# Tuning a minibinder against a gamma carbonic anhydrase family protein

A tryptophan set in a loop was the most distinctive residue of the binding site on this target, a bacterial gamma carbonic anhydrase family protein. Most of the surrounding site was also loop, offering both nonpolar side chains and backbone groups able to form hydrogen bonds.

Target sequence: MPAARRPLPGARRPVPGARCPLPGARCPLPGARCPVPGYNHPFMLRPYRGQWPQLDASVFIDQSAQVIGDVTIGPESSVWMNCVVRGDVHHIRIGAQSNVQDGTIVHVMRGTHPTTIGDKVTIGHGCLIHGCTIDDRCLIGMGAIVLNGAVIGADSIVAAGTLVTERTVVPPRSLVMGSPGKVRRELTDAEVASILDYAARYVGYRLDYMAPEDSRG

Starting minibinder, 94 residues: MNLEELEKLVEKAFKKIKELIEENDIEGSIEELRKLKKEIEEKGLKVLNLFIQFLSKKERRGLVVVEFPDGEQEEIIVFLEKNEPIQIESYPER

A model of the two together, with the target as the first chain:
């Protein structure tokens, strides 16, 4: 007889395959359902004050990410592992074919600074994107920080680890580097093309993660 | 339309969506989601969220959140598990 055969009345952590301690309910697992009214299911999408994220049907969001409130995400975009996209005290708008990579936090400044991210934008791992505008076809290198009121002009690269300070306006087609970030030069045609390649790659990656079977790794 | 009618519409659509996902026709499943959204809107409801959560290769959940003309909101969860019939649960606003 397993030691678990002595379940007691009251709150008890369910084990896989065990019955929920409430009469007639099933054990809640990550992604499982419980018939108890008012139970908060473990969805990565949450409303804030009645506002739900508005996601195109083609969007991928990993189960470990959190997308909250007044957030709009356009077609073929993706939000990856352990991201937080929190549109609670202002709105967040993300365009089409954009990707927010692992560990990135996207937030806003109450009442003053929404965050907008354009089409075909790549935001690398572990970024802090806060109250800013990132125009179309930008690459934000991993670990970059982009602060309130900053504007990253289209077709630009923010190098890994760059700190883009408040209200910095980056012209289109710029390479930005440093802490504090400075425009170093214009991008080459090859660099602009690479931004499009990164975005296209993630459009494909999202489909791989949406697929039911991983028969080819 | 009322909640019961909505649940039947959602169930019918997600049965087809489940088949398409199982055939690895992800693009087809997306098109059926778009069709469902349009169909719900044509019935006079506001679609606040319509999404499929990908929990694993075998487990998916549909989330349908609507607002009725009287302002009442309803959250519908569709359980899409391989080798299981579709199950639907509905919750009033949180």
């Amino acid at each position: 007889m397993p030691a678990a055969r002595r379940p007691l009345p009251g709150a008890r952590r369910p084990v896989p395959g065990a019955r929920c301690p409430l009469p007639g309910a099933r054990c809640p697992l990550p992604g499982a359902r419980c018939p108890v009214p008012g139970y908060n299911h473990p969805f990565m999408l949450r409303p804030y004050r009645g506002q739900w994220p508005q996601l195109d049907a083609s969007v991928f969001i990993d189960q470990s990410a959190q997308v909250i409130g007044d957030v709009t995400i356009g077609p073929e975009s993706s939000v990856w592992m352990n991201c937080v996209v929190r549109g609670d005290v202002h709105h967040i708008r993300i365009g089409a074919q954009s990707n927010v990579q692992d560990g990135t936090i996207v937030h806003v400044m109450r009442g003053t600074h929404p965050t907008t991210i354009g089409d075909k934008v790549t935001i690398g791992h572990g970024c802090l994107i806060h109250g800013c505008t990132i125009d179309d076809r930008c690459l934000i290198g991993m670990g970059a920080i982009v602060l309130n009121g900053a504007v990253i002009g289209a077709d630009s690269i923010v190098a890994a680890g760059t700190l883009v300070t408040e209200r910095t306006v980056v012209p289109p087609r710029s390479l930005v580097m440093g802490s504090p970030g400075k425009v170093r030069r214009e991008l080459t045609d090859a660099e602009v093309a690479s931004i499009l390649d990164y975005a296209a790659r993630y459009v494909g990656y999202r489909l791989d993660y949406m697929a039911p079977e991983d028969s080819r790794g | 339309m009322n909640l019961e009618e909505l649940e039947k519409l959602v169930e019918k659509a997600f049965k087809k969506i489940k088949e398409l996902i199982e055939e690895n026709d992800i693009e087809g499943s997306i098109e059926e989601l778009r069709k469902l959204k349009k169909e719900i809107e044509e019935k006079g409801l506001k679609v606040l969220n319509l999404f499929i959560q990908f929990l694993s290769k075998k487990e998916r959940r549909g989330l349908v959140v609507v607002e009725f003309p009287d302002g009442e909101q309803e959250e519908i969860i569709v359980f899409l598990e391989k080798n299981e019939p579709i199950q639907i649960e509905s919750y009033p606003e949180r």

All structures and binding outcomes described here were computed predictions, not measurements. Each design added mutations to the baseline, the best binder so far, and these were kept only if it ranked higher.

## Design 1: E27I, F51D, R61E

In the starting binder, E27 on helix 2 lay near the like-charged target E76, and R61 on strand 2 grazed target R33. F51 on strand 1 nestled among target M44, L45, L55, V59 and I61. The design ranked far lower, and no reliable binding arrangement emerged. Burying aspartate in a nonpolar pocket plausibly outweighed any relief of charge repulsion.

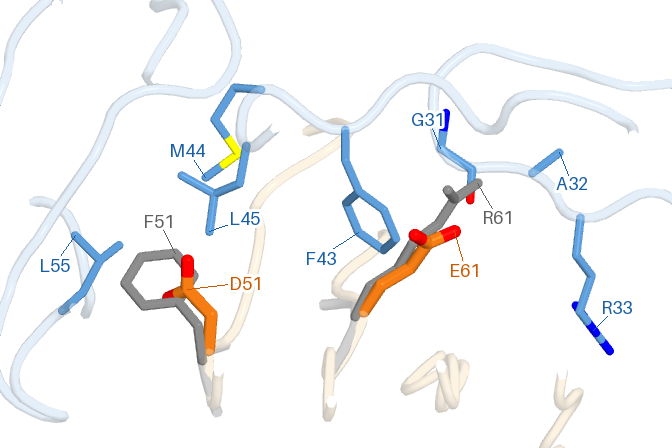
F51D and R61E laid onto the baseline pose, with old side chains gray, new ones orange, and target residues including R33, M44 and L45 blue. Dashes in these pictures mark polar contacts in a single prediction; some don't hold up in repeat predictions, and the text doesn't count them.

## Design 2: R61P, Q73S, E81K

Binder R61 and loop residue E81 had brushed target R33, while Q73 on strand 3 skimmed target G50 and W52. Predicted affinity was lower. P61 rested against target P42 and F43, while S73 and K81 found no lasting partners. Proline, which lacks a backbone NH, may have disturbed strand 2.

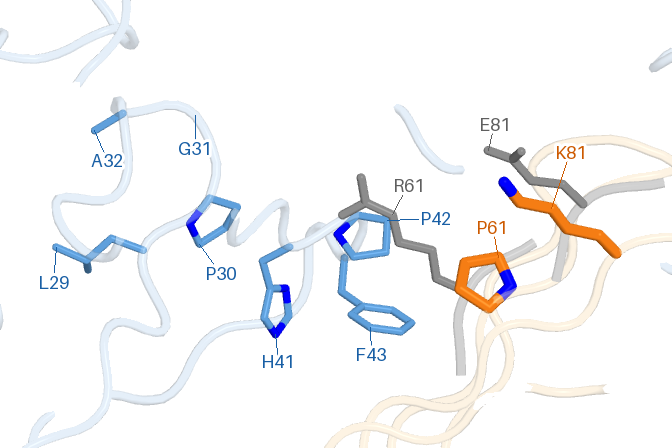
R61P and E81K, shown with target H41, P42 and F43.

## Design 3: I30K, I77F

Binder I30 on helix 2 had leaned on target A57 and S58, and I77 on strand 3 on target H41. The calculation strongly disfavored the pair and could not place the binder reliably. Charge at a nonpolar contact, crowding by the ring, or both could have been responsible.

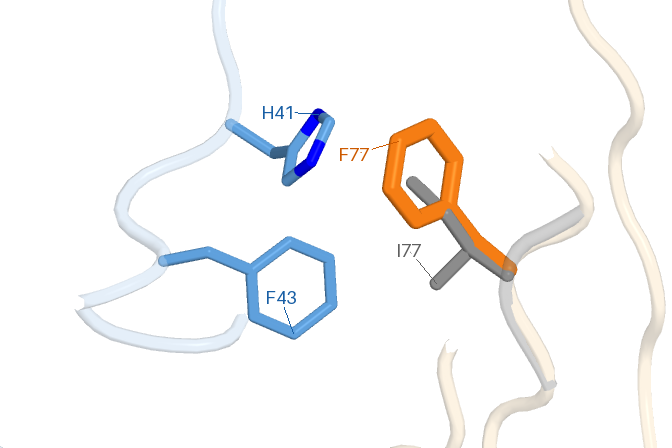
I77F laid onto the baseline pose beside target H41 and F43.

## Design 4: N24G, S29Y, F51Y

Binder loop residue N24 had touched target P212, S29 on helix 2 had no regular partner, and F51 occupied the nonpolar pocket. The design ranked higher and became the baseline.

Y51 kept contact with target L45, L55 and I61 and added hydrogen bonds to the backbone of target V59 and I61. Y29 bonded to the backbone of target M210, and G24 grazed target S215. Tyrosine may have suited these loops by combining a ring with a hydroxyl, though no single mutation could be credited.

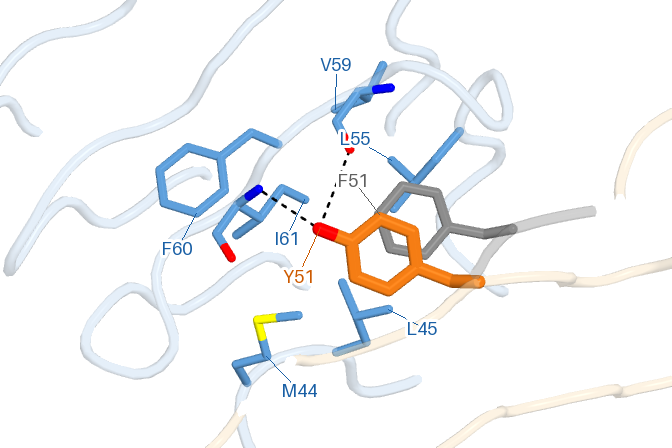
F51Y among target L45, L55, V59 and I61.

## Design 5: Y29F, Y51N, F79N

Binder Y29 and Y51 had both bonded to the target backbone, while F79 on strand 3 lay against target R33 and N40. The ranking was essentially unchanged. F29 still reached target M210, N51 only brushed target L45, and N79 was disengaged. The contacts did not explain why giving up the pocket cost so little.

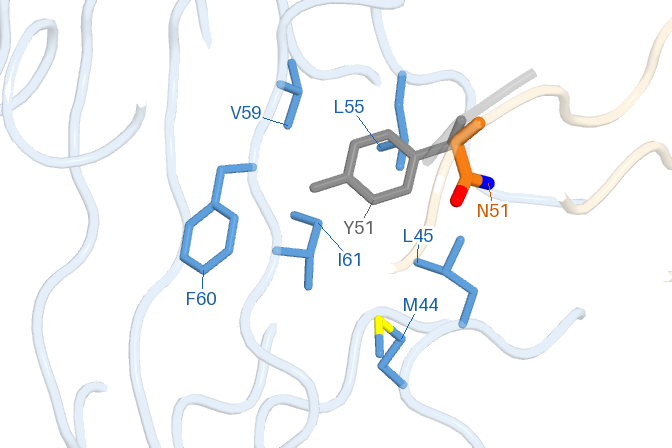
Y51N with target M44, L45, L55 and I61.

## Design 6: K82L, E93I

Of these binder loop residues, K82 had grazed target D214 and E93 had no consistent partner. Predicted affinity stayed about level. L82 and I93 made only glancing contact with target P212 and W52, respectively, probably burying too little surface to matter.

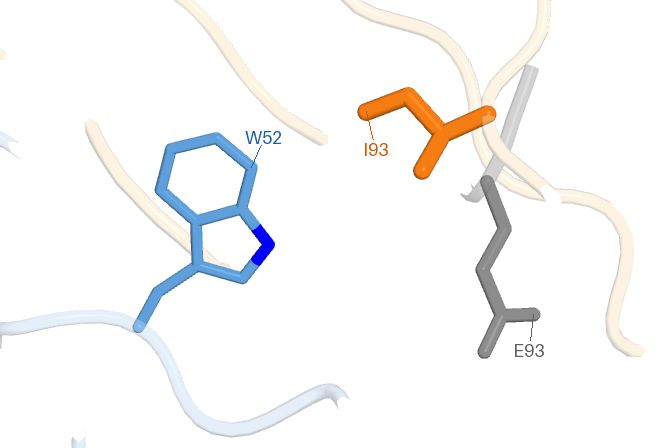
E93I near target W52.

## Design 7: Y51N, F79N

Binder Y51, in the pocket, and F79, against target R33 and N40, were replaced again, this time with Y29 retained. There was no clear predicted gain or loss. N51 skimmed target M44 and L45, and N79 again lacked a partner. The similarity to design 5 suggested that the hydroxyl of binder Y29 was dispensable here.

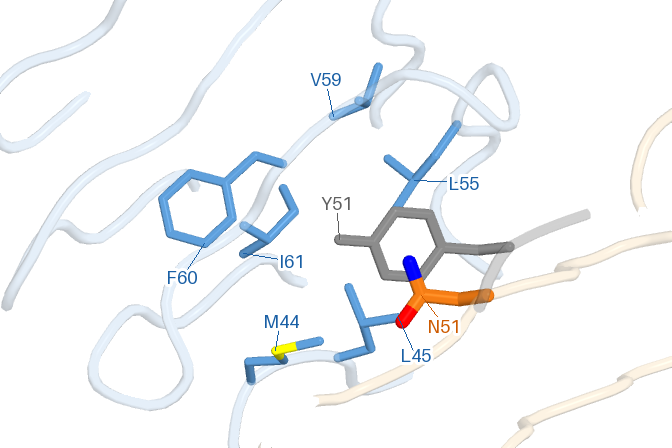
Y51N beside target M44, L45, V59 and I61.

## Design 8: I26L, I30L, R94Q

On the binder's helix 2, I26 had contacted target L207, M210 and A211, and I30 target A57 and S58. The terminal R94 hydrogen-bonded to target H41. The predicted loss was large. L26 retained only target L207, L30 kept its partners, and Q94 let go of the histidine. Isoleucine's branching may have fitted better than leucine's, although the lost arginine contact offered another explanation.

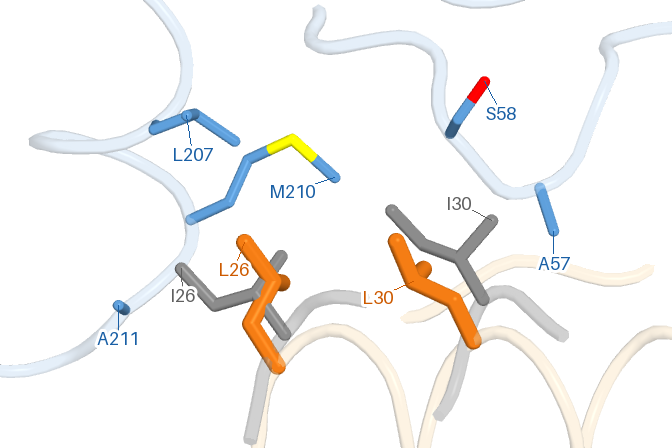
I26L and I30L with target A57, S58, L207, M210 and A211.

## Design 9: L63F, I88K

Binder L63 on strand 2 had rested on target L45 and W52, while loop residue I88 made no persistent contact. The calculation favored this design, which became the baseline.

The binder settled differently, with F63 against target H41 and P42, and binder F54 gaining contact with target A211. K88 remained unengaged. Aromatic rings pair well with histidine and proline, making F63 the likelier contributor.

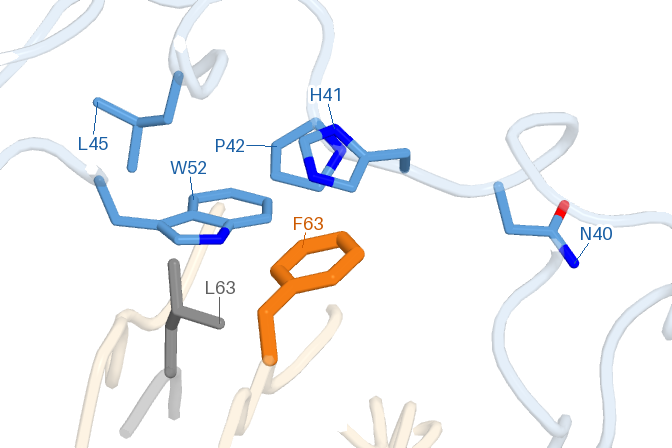
L63F amid target H41, P42, L45 and W52.

## Design 10: N49D, R60A, E75K

Across the binder's three strands, N49 had touched target W52, R60 lay along target P212, and E75 brushed target H41 and P42. The design ranked far worse. D49 stayed on the tryptophan, A60 lost contact, and K75 met target F43. Placing a carboxylate against an aromatic ring and removing arginine's long chain were both plausible costs.

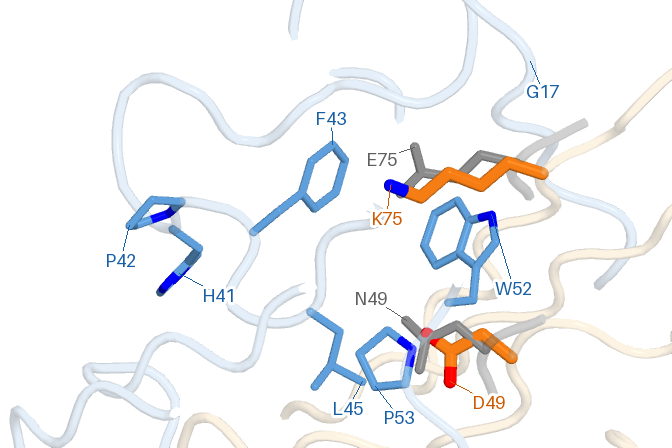
E75K and N49D with target H41, F43 and W52.

## Design 11: L9E, N49M, F54P

Binder L9 on helix 1 had no regular target partner. On strand 1, N49 touched target W52, and F54 covered target M210, A211 and P212. Predicted affinity was lower. M49 reached target W52 and P53, while P54 met target F60 and M210. Losing the broad phenyl ring may have outweighed methionine's added contact.

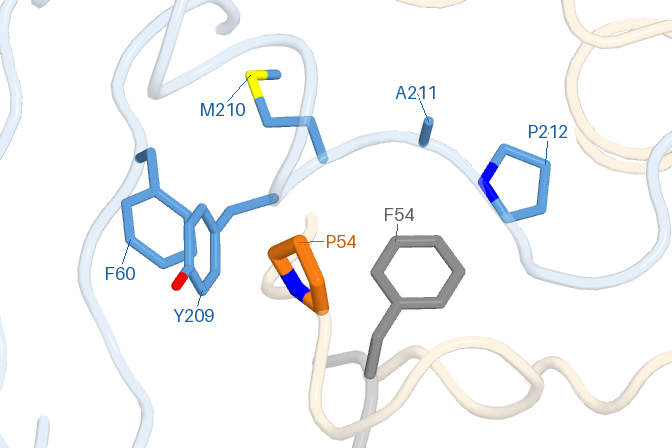
F54P with target F60, M210, A211 and P212.

## Design 12: L3F, Y51E, I77A

Binder L3 on helix 1 had been outside the interface, Y51 filled the pocket, and I77 leaned on target N40. This combination was strongly disfavored. E51 kept only target L45, A77 grazed target L22, and F3 stayed uninvolved. Since neutral asparagine had been tolerated at position 51, negative charge seemed a likelier problem than loss of the ring, possibly compounded by I77A.

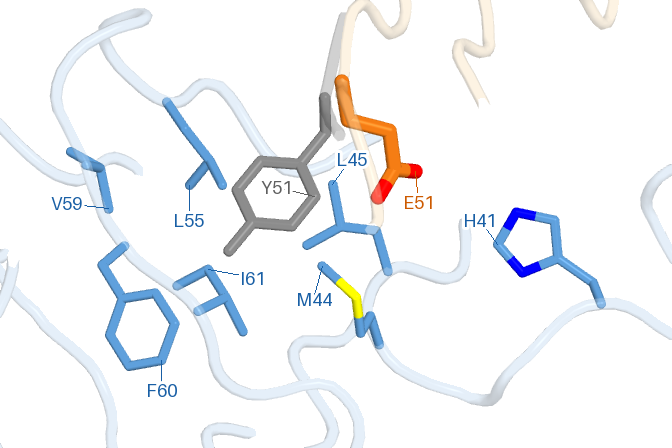
Y51E among target M44, L45, L55 and I61.

## Design 13: Y51Q, F54P, E74Y

Binder Y51 had occupied the pocket and F54 had spanned target M210 to P212, while E74 on strand 3 lacked a partner. The design ranked much lower. Q51 contacted only target L45, P54 brushed target Q63, and Y74 added no lasting contact. Given the earlier tolerance of an amide at position 51, proline was the stronger suspect.

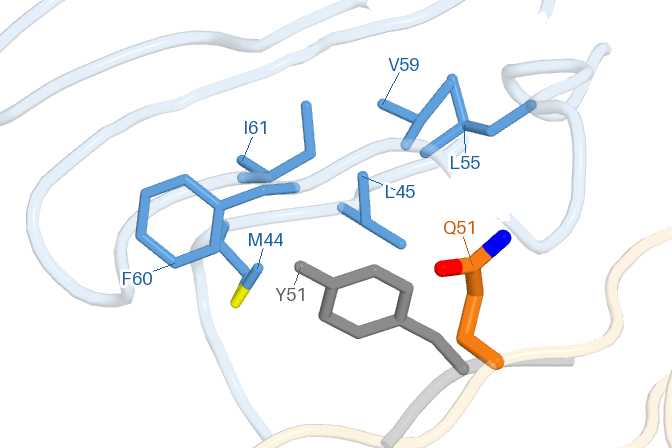
Y51Q with target M44, L45, L55 and I61.

## Design 14: Y29L, E75A, F79K

Binder Y29 had bonded to the backbone of target M210, E75 skimmed target H41 and P42, and F79 was unengaged in this baseline. A large predicted loss followed. None of the replacements held on to the target, and binder F54 slipped off target A211 and P212. Leucine perhaps lacked the reach that tyrosine and phenylalanine shared at position 29.

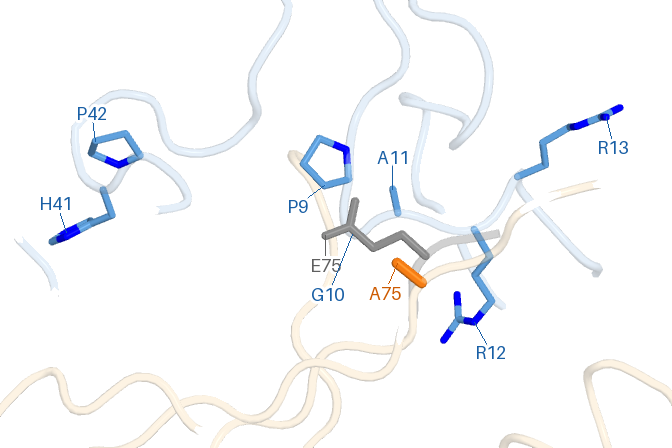
E75A with target R12, R13, H41 and P42.

## Design 15: L3I, E22K, I77A

On the binder's helix 1, L3 had no target partner and E22 grazed target S215, while I77 on strand 3 touched target N40. The design ranked worse. I3 and K22 made no stable contact, and A77 still met the asparagine. Alanine may have buried less surface, but the contacts gave no clear explanation.

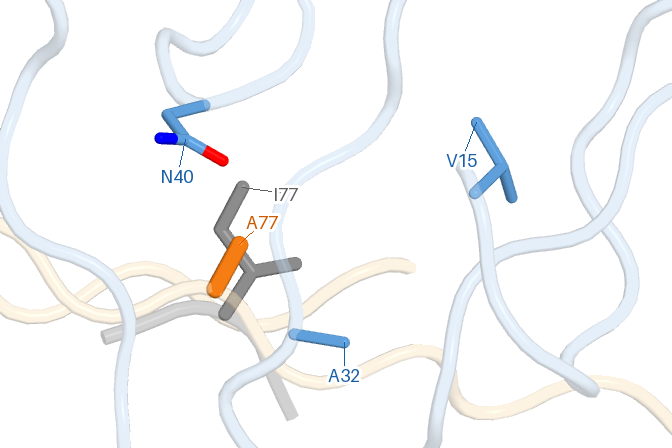
I77A near target V15, A32 and N40.

## Design 16: F63L, N83G

Binder F63 had lain against target H41 and P42, and loop residue N83 was outside the interface. The calculation disfavored the change. L63 returned to target W52, and G83 remained uninvolved. Because K88 was still present, this supported the ring as the source of design 9's predicted gain, although glycine's flexibility might also have mattered.

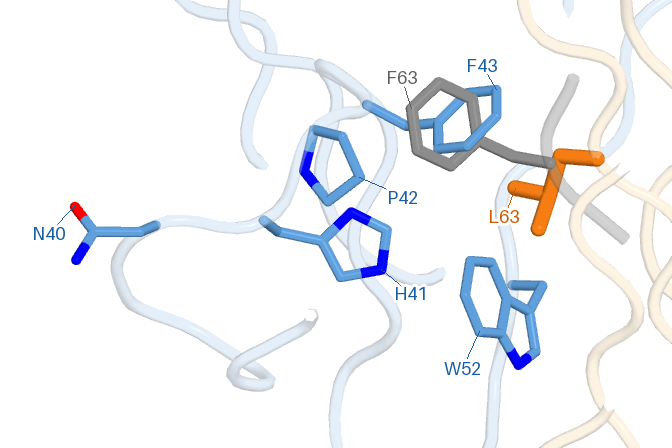
F63L with target H41, P42 and W52.

## Design 17: F54R, V65K

Binder F54 had covered target M210 to P212, and V65 on strand 2 rested on target W52. Predicted affinity was far lower. R54 hydrogen-bonded to the backbone of target Y209 and A211, and K65 stayed against the tryptophan. The new bonds probably did not repay the cost of stripping water from charged side chains.

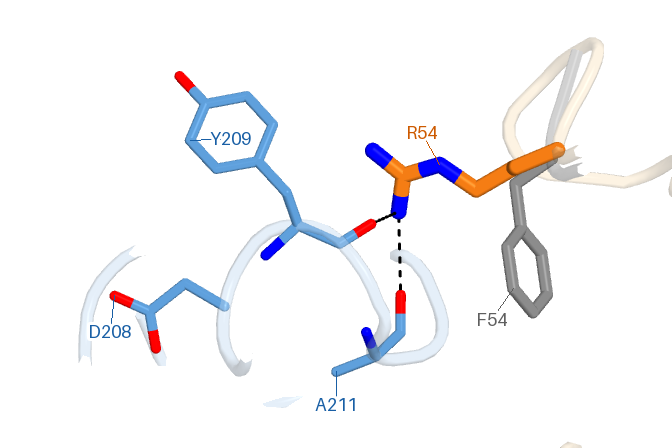
F54R near target D208, Y209 and A211, with the baseline binder laid onto the new pose.

## Design 18: N49M, F54P

Binder N49, against target W52, and F54, across target M210 to P212, were mutated as in design 11 but without L9E. The design ranked far below the baseline. M49 spread over target L45, W52 and P53, while P54 touched only target F60. Replacing the ring with a strand-disrupting proline was again the likely cost. The contacts did not clearly explain why the drop exceeded that of design 11.

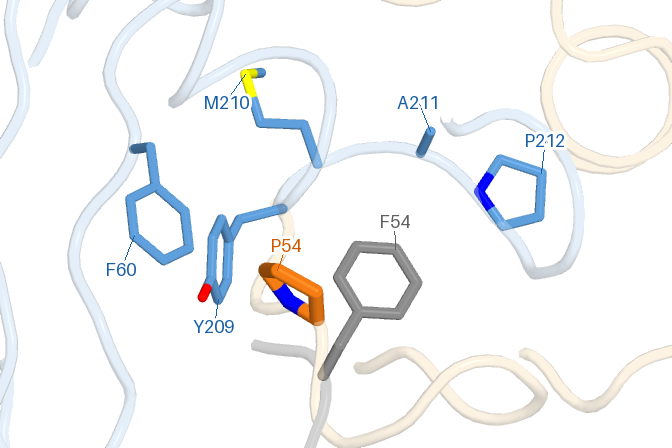
F54P beside target F60, Y209, M210 and P212.

## The best design and what the predictions favored

Design 9 was the best overall and ranked far above the start, carrying N24G, S29Y, F51Y, L63F and I88K.

Final sequence: MNLEELEKLVEKAFKKIKELIEEGDIEGYIEELRKLKKEIEEKGLKVLNLYIQFLSKKERRGFVVVEFPDGEQEEIIVFLEKNEPIQKESYPER

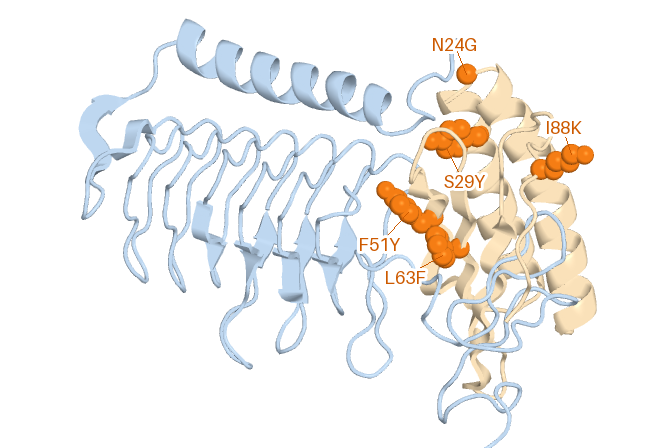
The whole final complex, with the target pale blue, the binder pale orange, and side chains that differ from the start as orange spheres.

The predictions favored aromatic side chains laid against the target's loops, although mutations came in groups and individual roles remained inferences. The preferred binder had phenylalanine at 63 for target H41 and P42, phenylalanine at 54 for target M210 to P212, and tyrosine or phenylalanine at 29 for target M210. Tyrosine at 51 filled the pocket around target L45, though asparagine was tolerated alongside F79N.

Supporting these, the binder kept isoleucines at 26 and 30 against target L207 and A57, respectively, and at 77 against target N40. Its uncharged L48, N49 and V65 surrounded target W52, its R60 lay along target P212, and its R34, never varied, formed a salt bridge with target D56.

The calculation disfavored designs with an acid at binder position 51, proline at 54 or 61, new charges at 30, 49, 54 or 65, or smaller replacements such as leucine at 29 or 63 and alanine at 60 or 77. Overall, it favored well-fitted nonpolar contact, with backbone hydrogen bonds as a supplement to that fit.